The target is a copper-binding protein from Pseudomonadota. The site we care about is a patch where a helical stretch, the loop after it and a nearby strand come together, mixing hydrophobic side chains with charged ones.

Here is the target's sequence: MYEPNEVLQTLTGRGHVSAEGCETVRVRYRVVIERRQGILVAHGTLIGSHAGLRPIWLEPDSVLRLKTGRRVDIALTDLVGDTAEFESTGVLAGF

And here is our starting point, an 86-residue minibinder: SAAEQRAVDEILEELRELGRNMPKDKDEARRILRDIILKYFDRMGLDPEDKRFFLSALATAPDDRVEFFLERFFRYVENEKRARAQ

In silico complex, binder last:
Amino acid sequence: MYEPNEVLQTLTGRGHVSAEGCETVRVRYRVVIERRQGILVAHGTLIGSHAGLRPIWLEPDSVLRLKTGRRVDIALTDLVGDTAEFESTGVLAGF
Amino acid sequence: SAAEQRAVDEILEELRELGRNMPKDKDEARRILRDIILKYFDRMGLDPEDKRFFLSALATAPDDRVEFFLERFFRYVENEKRARAQ
């Protein structure tokens, strides 16, 4: 039997996103933490400067730092205006 | 407009063809992609700042990032087409 995704947490706040060779961008985030077939994943949205987010969007790997200091490895999967969508790319620990 | 939509559809098809027939020599891929980017921005009369951004990003992309760049530029063109259709 197929088991649906389980939403574990929704986190909002202000943080920072960064990628290799890019200036760090201050963002407001909405992060949804889910369990998918036994694996923790995150996805959500970031709101920040379009000019700052564009180069990060062109990097396959980036890091979102939450207001608590936690790090989530992510990729921006879409960018429209000042809003980016993202999905986690690494293993989520401590969620 | 219909003329703009045809121009964008041509650009999207050129990008798809490059993706299907990605040159092994990534300098050739960059040259083809650069020409497509120039064609897109010139035909659509778009912001020169965005044109400079994409050209610079392509020029500095490592060989193993060219396919990723293509996918992102394709998505950018699609998003613009959708916005103009409204």

Every structure and outcome we will discuss is computed, with predicted complexes scored at their interface, and none is measured.

At the start, the binder's helix 3 faces the target's R54, P55 and L58, while helix 4 lies across the target's W57 to P60 and reaches its strand at L76 to D78. Each new design mutates the best one so far, which we call the working design.

## Design 1: R72K

We begin on helix 4, where the binder's R72 rests against the target's W57 and L58 and hydrogen-bonds to the target backbone at W57 and L76. With R72K, the modelled interaction is essentially unchanged. Lysine makes the same contacts, although the binder's R75 loses a hydrogen bond to the target's T77 backbone. Either long, positive side chain seems to serve. We keep the starting design.

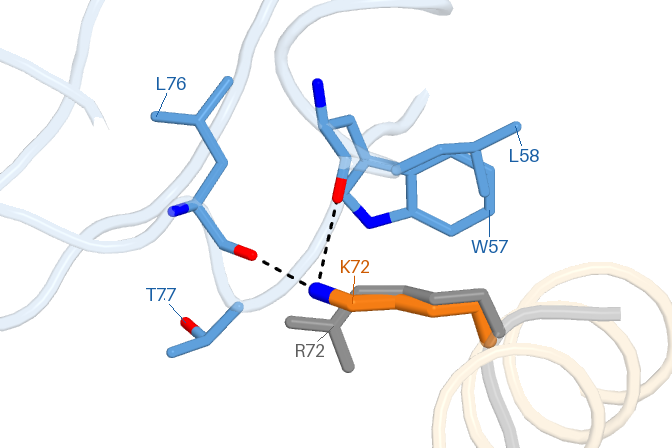
R72K is shown with the old side chain in gray, the new one in orange and the target's W57, L58, L76 and T77 in blue. Each close-up shows one of several predicted models, with close polar atoms joined by dashes; the discussion ignores those that don't recur across predictions.

## Design 2: D50E

On helix 3, the binder's D50 forms a salt bridge with the target's R54. D50E keeps the charge and adds a methylene group. The modelled interaction gets much stronger. Glutamate holds the salt bridge and adds a hydrogen bond to the target's H50, probably helped by its longer reach. Elsewhere, the binder's F69 now meets the target's L58 and its N79 meets the target's V80, while its R75 lets go of the target's T77. This becomes the working design.

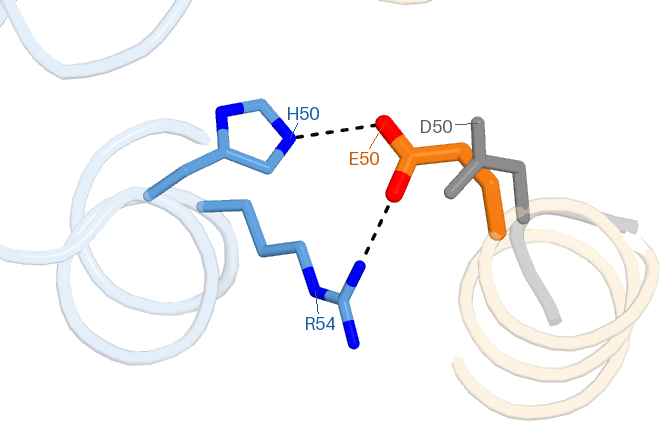
D50E is shown beside the target's H50 and R54.

## Design 3: F53I and R72Y

F53I changes the binder ring that covers the target's R54, P55 and L58, and R72Y replaces the arginine that bonds to the target backbone. Together they make the modelled interaction much weaker, and no reliable pose emerges. Isoleucine may cover the patch poorly, and a rigid tyrosine may miss the backbone, but we cannot separate the two effects.

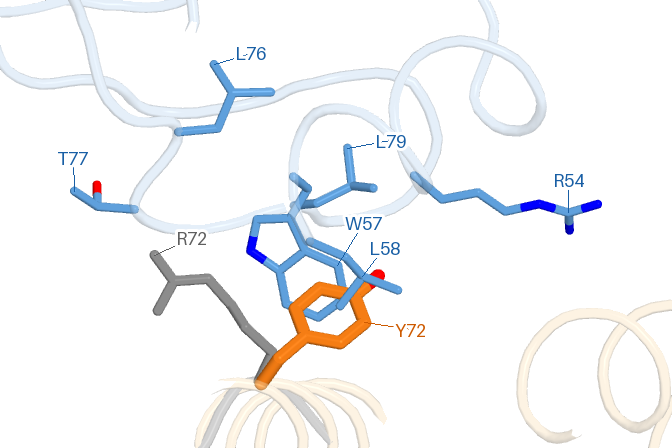
R72Y is laid onto the earlier design's pose, among the target's R54, W57, L58, L76, T77 and L79.

## Design 4: Y40F and R72K

Y40F removes a hydroxyl from a helix 2 residue with no consistent target contact. With it comes R72K, at the position touching the target's W57, L58 and L76. Here the modelled interaction gets stronger. Lysine preserves the arginine's contacts, F40 still has no lasting contact, and the binder's E50 now also rests against the target's H50.

R72K alone was neutral, which hints at a role for Y40F, but that was before D50E, and the contacts do not settle the cause. We carry both mutations forward.

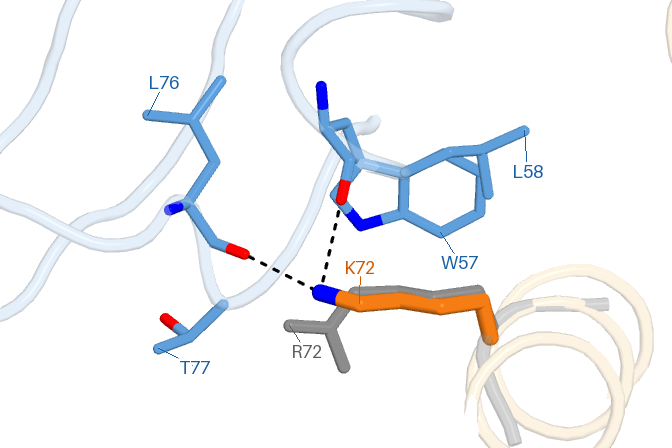
R72K appears with the target's W57, L58, L76 and T77.

## Design 5: F53D

The binder's F53 lies over the target's R54, P55 and L58, so F53D puts an acid next to an arginine. The result is a much weaker modelled interaction. Aspartate does form a salt bridge with the target's R54, but it leaves P55 and L58, and the binder's E49 loses its own bridge to that arginine. A new charge pair apparently cannot replace the ring's broad hydrophobic contact.

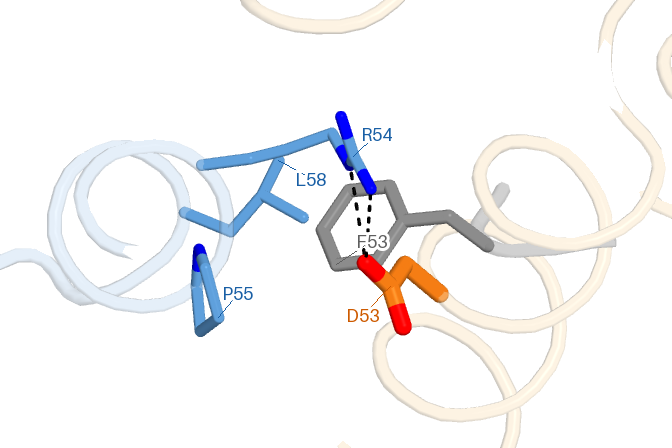
F53D is shown against the target's R54, P55 and L58.

## Design 6: F53D and F54W

Now the same F53D comes with F54W, which enlarges a binder ring that touches the target's W57. Compared with the working design, the modelled interaction gets much weaker. The tryptophan spreads across the target's R54, W57 and L58, and helix 4 gains contacts too. Yet the aspartate still misses the target's P55 and L58, and the binder's E49 again loses its salt bridge. Extra contact next door does not seem to compensate for F53.

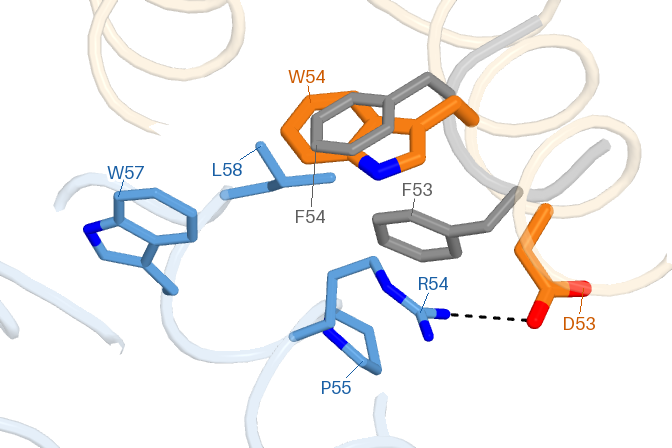
F53D and F54W appear with the target's R54, P55, W57 and L58.

## Design 7: E50D

E50D shortens the binder acid that engages the target's H50 and R54. The modelled interaction becomes much weaker. Aspartate keeps the same kinds of contact here, while the binder's E49 trades its salt bridge to the target's R54 for a backbone hydrogen bond. The contacts do not fully explain so large a loss, but it agrees with design 2: glutamate's length probably allows better geometry.

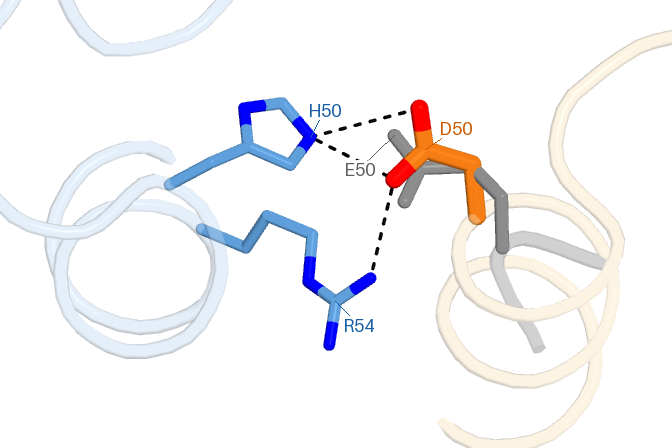
E50D is shown next to the target's H50 and R54.

## Design 8: F54W and K72G

This design pairs F54W, beside the target's W57, with K72G, which removes the side chain reaching the target's W57, L58 and L76. We get a much weaker modelled interaction, with no dependable placement of the binder. Glycine cannot supply lysine's contacts and may loosen helix 4, though the tryptophan could contribute as well.

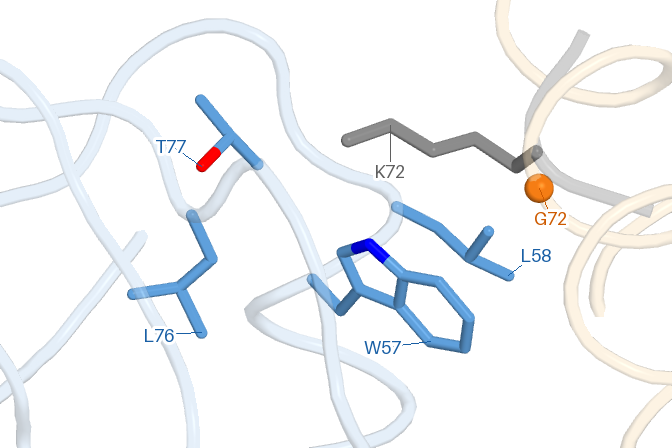
K72G is shown with the target's W57, L58, L76 and T77.

## Design 9: E50K

E50K reverses the charge of the binder residue facing the target's H50 and R54. The modelled interaction gets much weaker, and the binder's position becomes uncertain. The likely reason is that a salt bridge gives way to repulsion between lysine and the target's arginine.

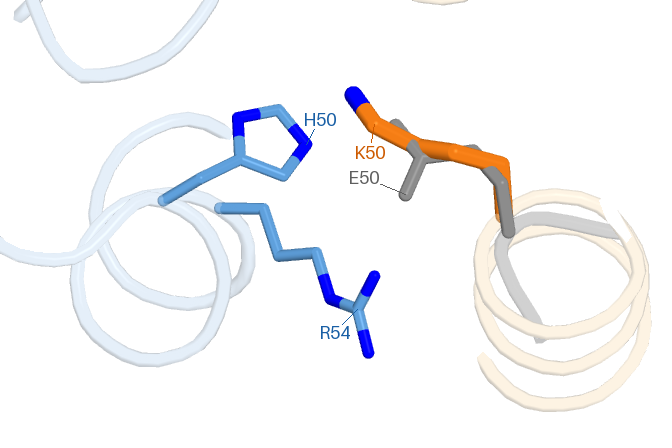
E50K is laid onto the earlier design's pose, near the target's H50 and R54.

## Design 10: R65H

Let's turn to the target's loop, where the binder's R65 forms a salt bridge with E59 and leans on P60. With R65H, the modelled interaction gets weaker. Histidine still touches the proline, but the salt bridge is gone, presumably because histidine is shorter and mostly uncharged.

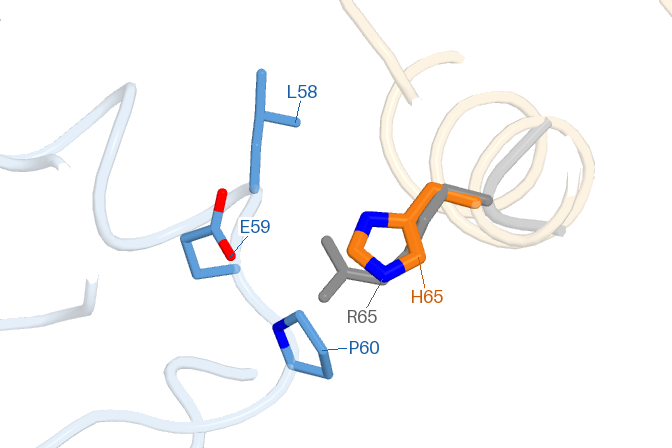
R65H appears beside the target's L58, E59 and P60.

## Design 11: F53L and R65V

F53L puts leucine over the target's R54, P55 and L58, while R65V replaces the partner of the target's E59 and P60. This pair leaves the modelled interaction much weaker, without a pose we can trust. Both new residues are hydrophobic, but leucine lacks the flat ring and valine lacks the charge and reach. Either loss could matter.

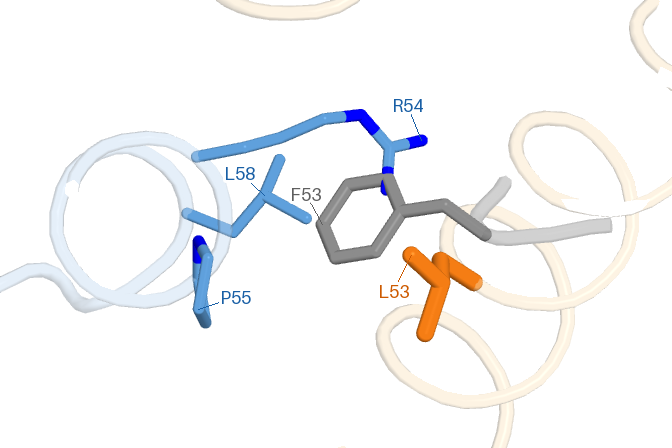
F53L is shown with the target's R54, P55 and L58.

## Design 12: F68N

The binder's F68 lies along the target's L58, E59 and P60, and F68N makes it small and polar. The modelled interaction comes out weaker. Asparagine finds a hydrogen bond to the target's L58 backbone but gives up the ring's packing, which suggests that covering this surface is worth more than that bond.

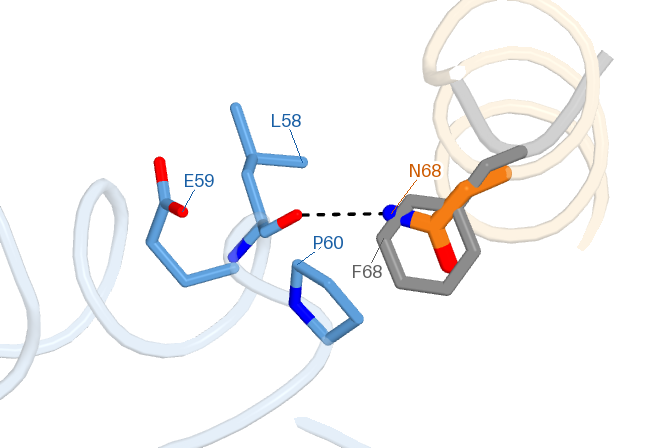
F68N is shown alongside the target's L58, E59 and P60.

## Design 13: F54R and F69H

The binder's F54 touches the target's W57, and its F69 touches the target's L58. F54R and F69H make both positions more polar. The modelled interaction gets much weaker, and the prediction settles on no clear pose. Polar groups probably suit these hydrophobic neighbours poorly, and might disturb the binder's own packing, but neither mutation is tested alone.

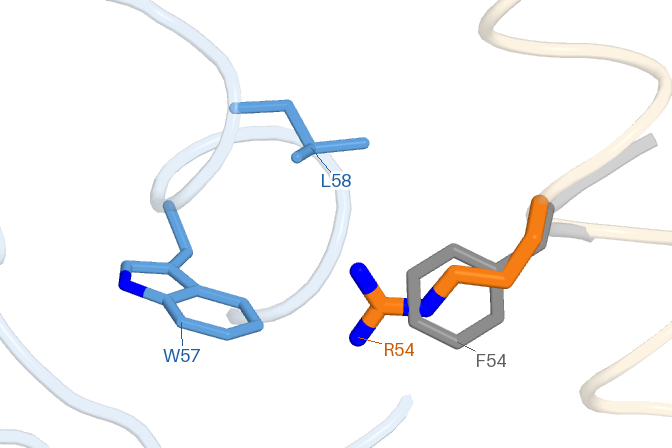
The binder's F54R appears with the target's W57 and L58.

## Design 14: R65D

R65D puts an acid where the binder's arginine meets the target's E59 and P60. The outcome is a much weaker modelled interaction. Aspartate makes no lasting target contact, and the binder's E50 stops packing against the target's H50. Histidine at least kept the proline contact; aspartate loses that too and probably repels the target's E59, which would explain the larger drop.

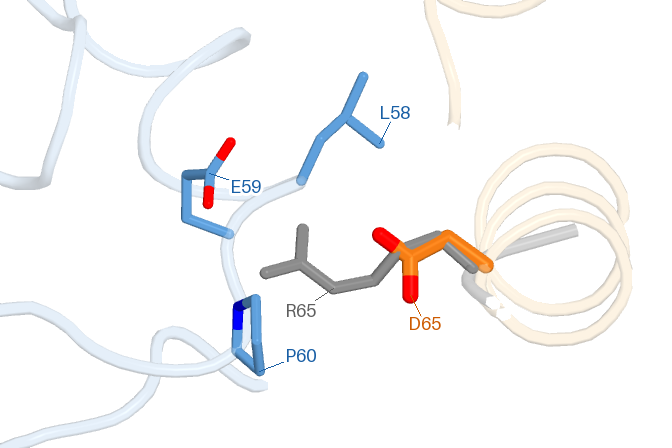
R65D is shown near the target's L58, E59 and P60.

## Design 15: F53N and F68L

F53N replaces the ring over the target's R54, P55 and L58, and F68L replaces the one along the target's L58, E59 and P60. The modelled interaction gets much weaker, and no convincing arrangement is predicted. We cannot apportion the loss, but it fits the earlier signs that both positions benefit from a broad aromatic surface.

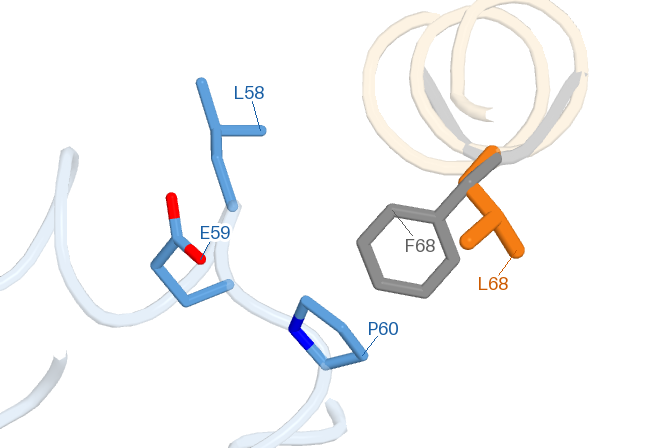
F68L is laid onto the earlier design's pose, beside the target's L58, E59 and P60.

## Design 16: F54M

F54M swaps the binder ring against the target's W57 for a flexible hydrophobic chain. The modelled interaction gets weaker. Methionine still touches that tryptophan, and the binder's Y76 now joins it, so the contacts alone do not explain the result. Perhaps a rigid ring simply fits better.

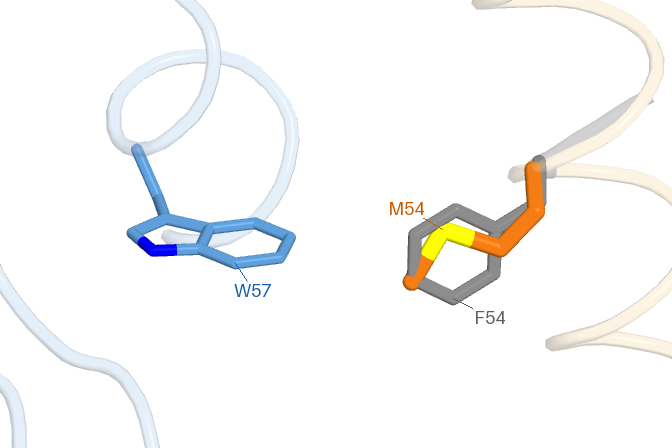
F54M is shown against the target's W57.

## What the target asks for

The best design overall is design 4, which carries Y40F, D50E and R72K. Its interface is confidently predicted, and its modelled interaction is much stronger than at the start.

Here is its sequence: SAAEQRAVDEILEELRELGRNMPKDKDEARRILRDIILKFFDRMGLDPEEKRFFLSALATAPDDRVEFFLEKFFRYVENEKRARAQ

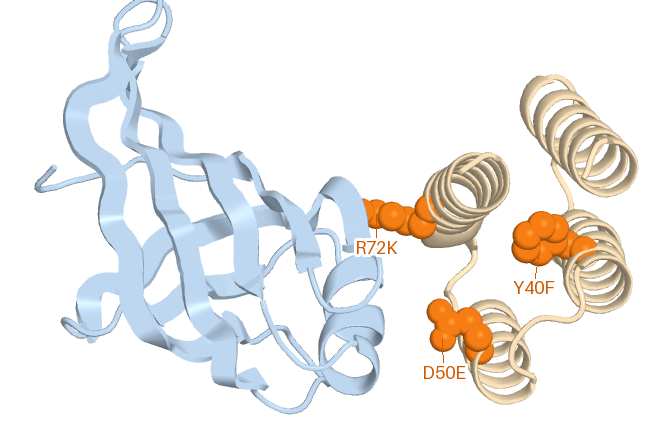
The final complex is shown with the target in pale blue, the binder in pale orange and the side chains changed by Y40F, D50E and R72K as orange spheres.

So what do the predictions favor? At the centre, they favor aromatic cover: the binder's F53, F54, F68 and F69 over the target's P55, W57, L58 and P60. Single mutations support the first three, while F69 changes only in a pair.

Around that centre, they favor long side chains of complementary charge. The binder's E49 and E50 meet the target's R54, with glutamate clearly preferred to aspartate at position 50, and its R65 meets the target's E59. At binder position 72, lysine or arginine reaches the target backbone. The binder's R75 and N79 contact the target's D78, though neither is mutated here.

The predictions argue against trading the central rings for smaller or polar residues, even for a new salt bridge or hydrogen bond. They also argue against shortening the binder's E50 or R65, and against placing a like charge opposite the target's R54 or E59.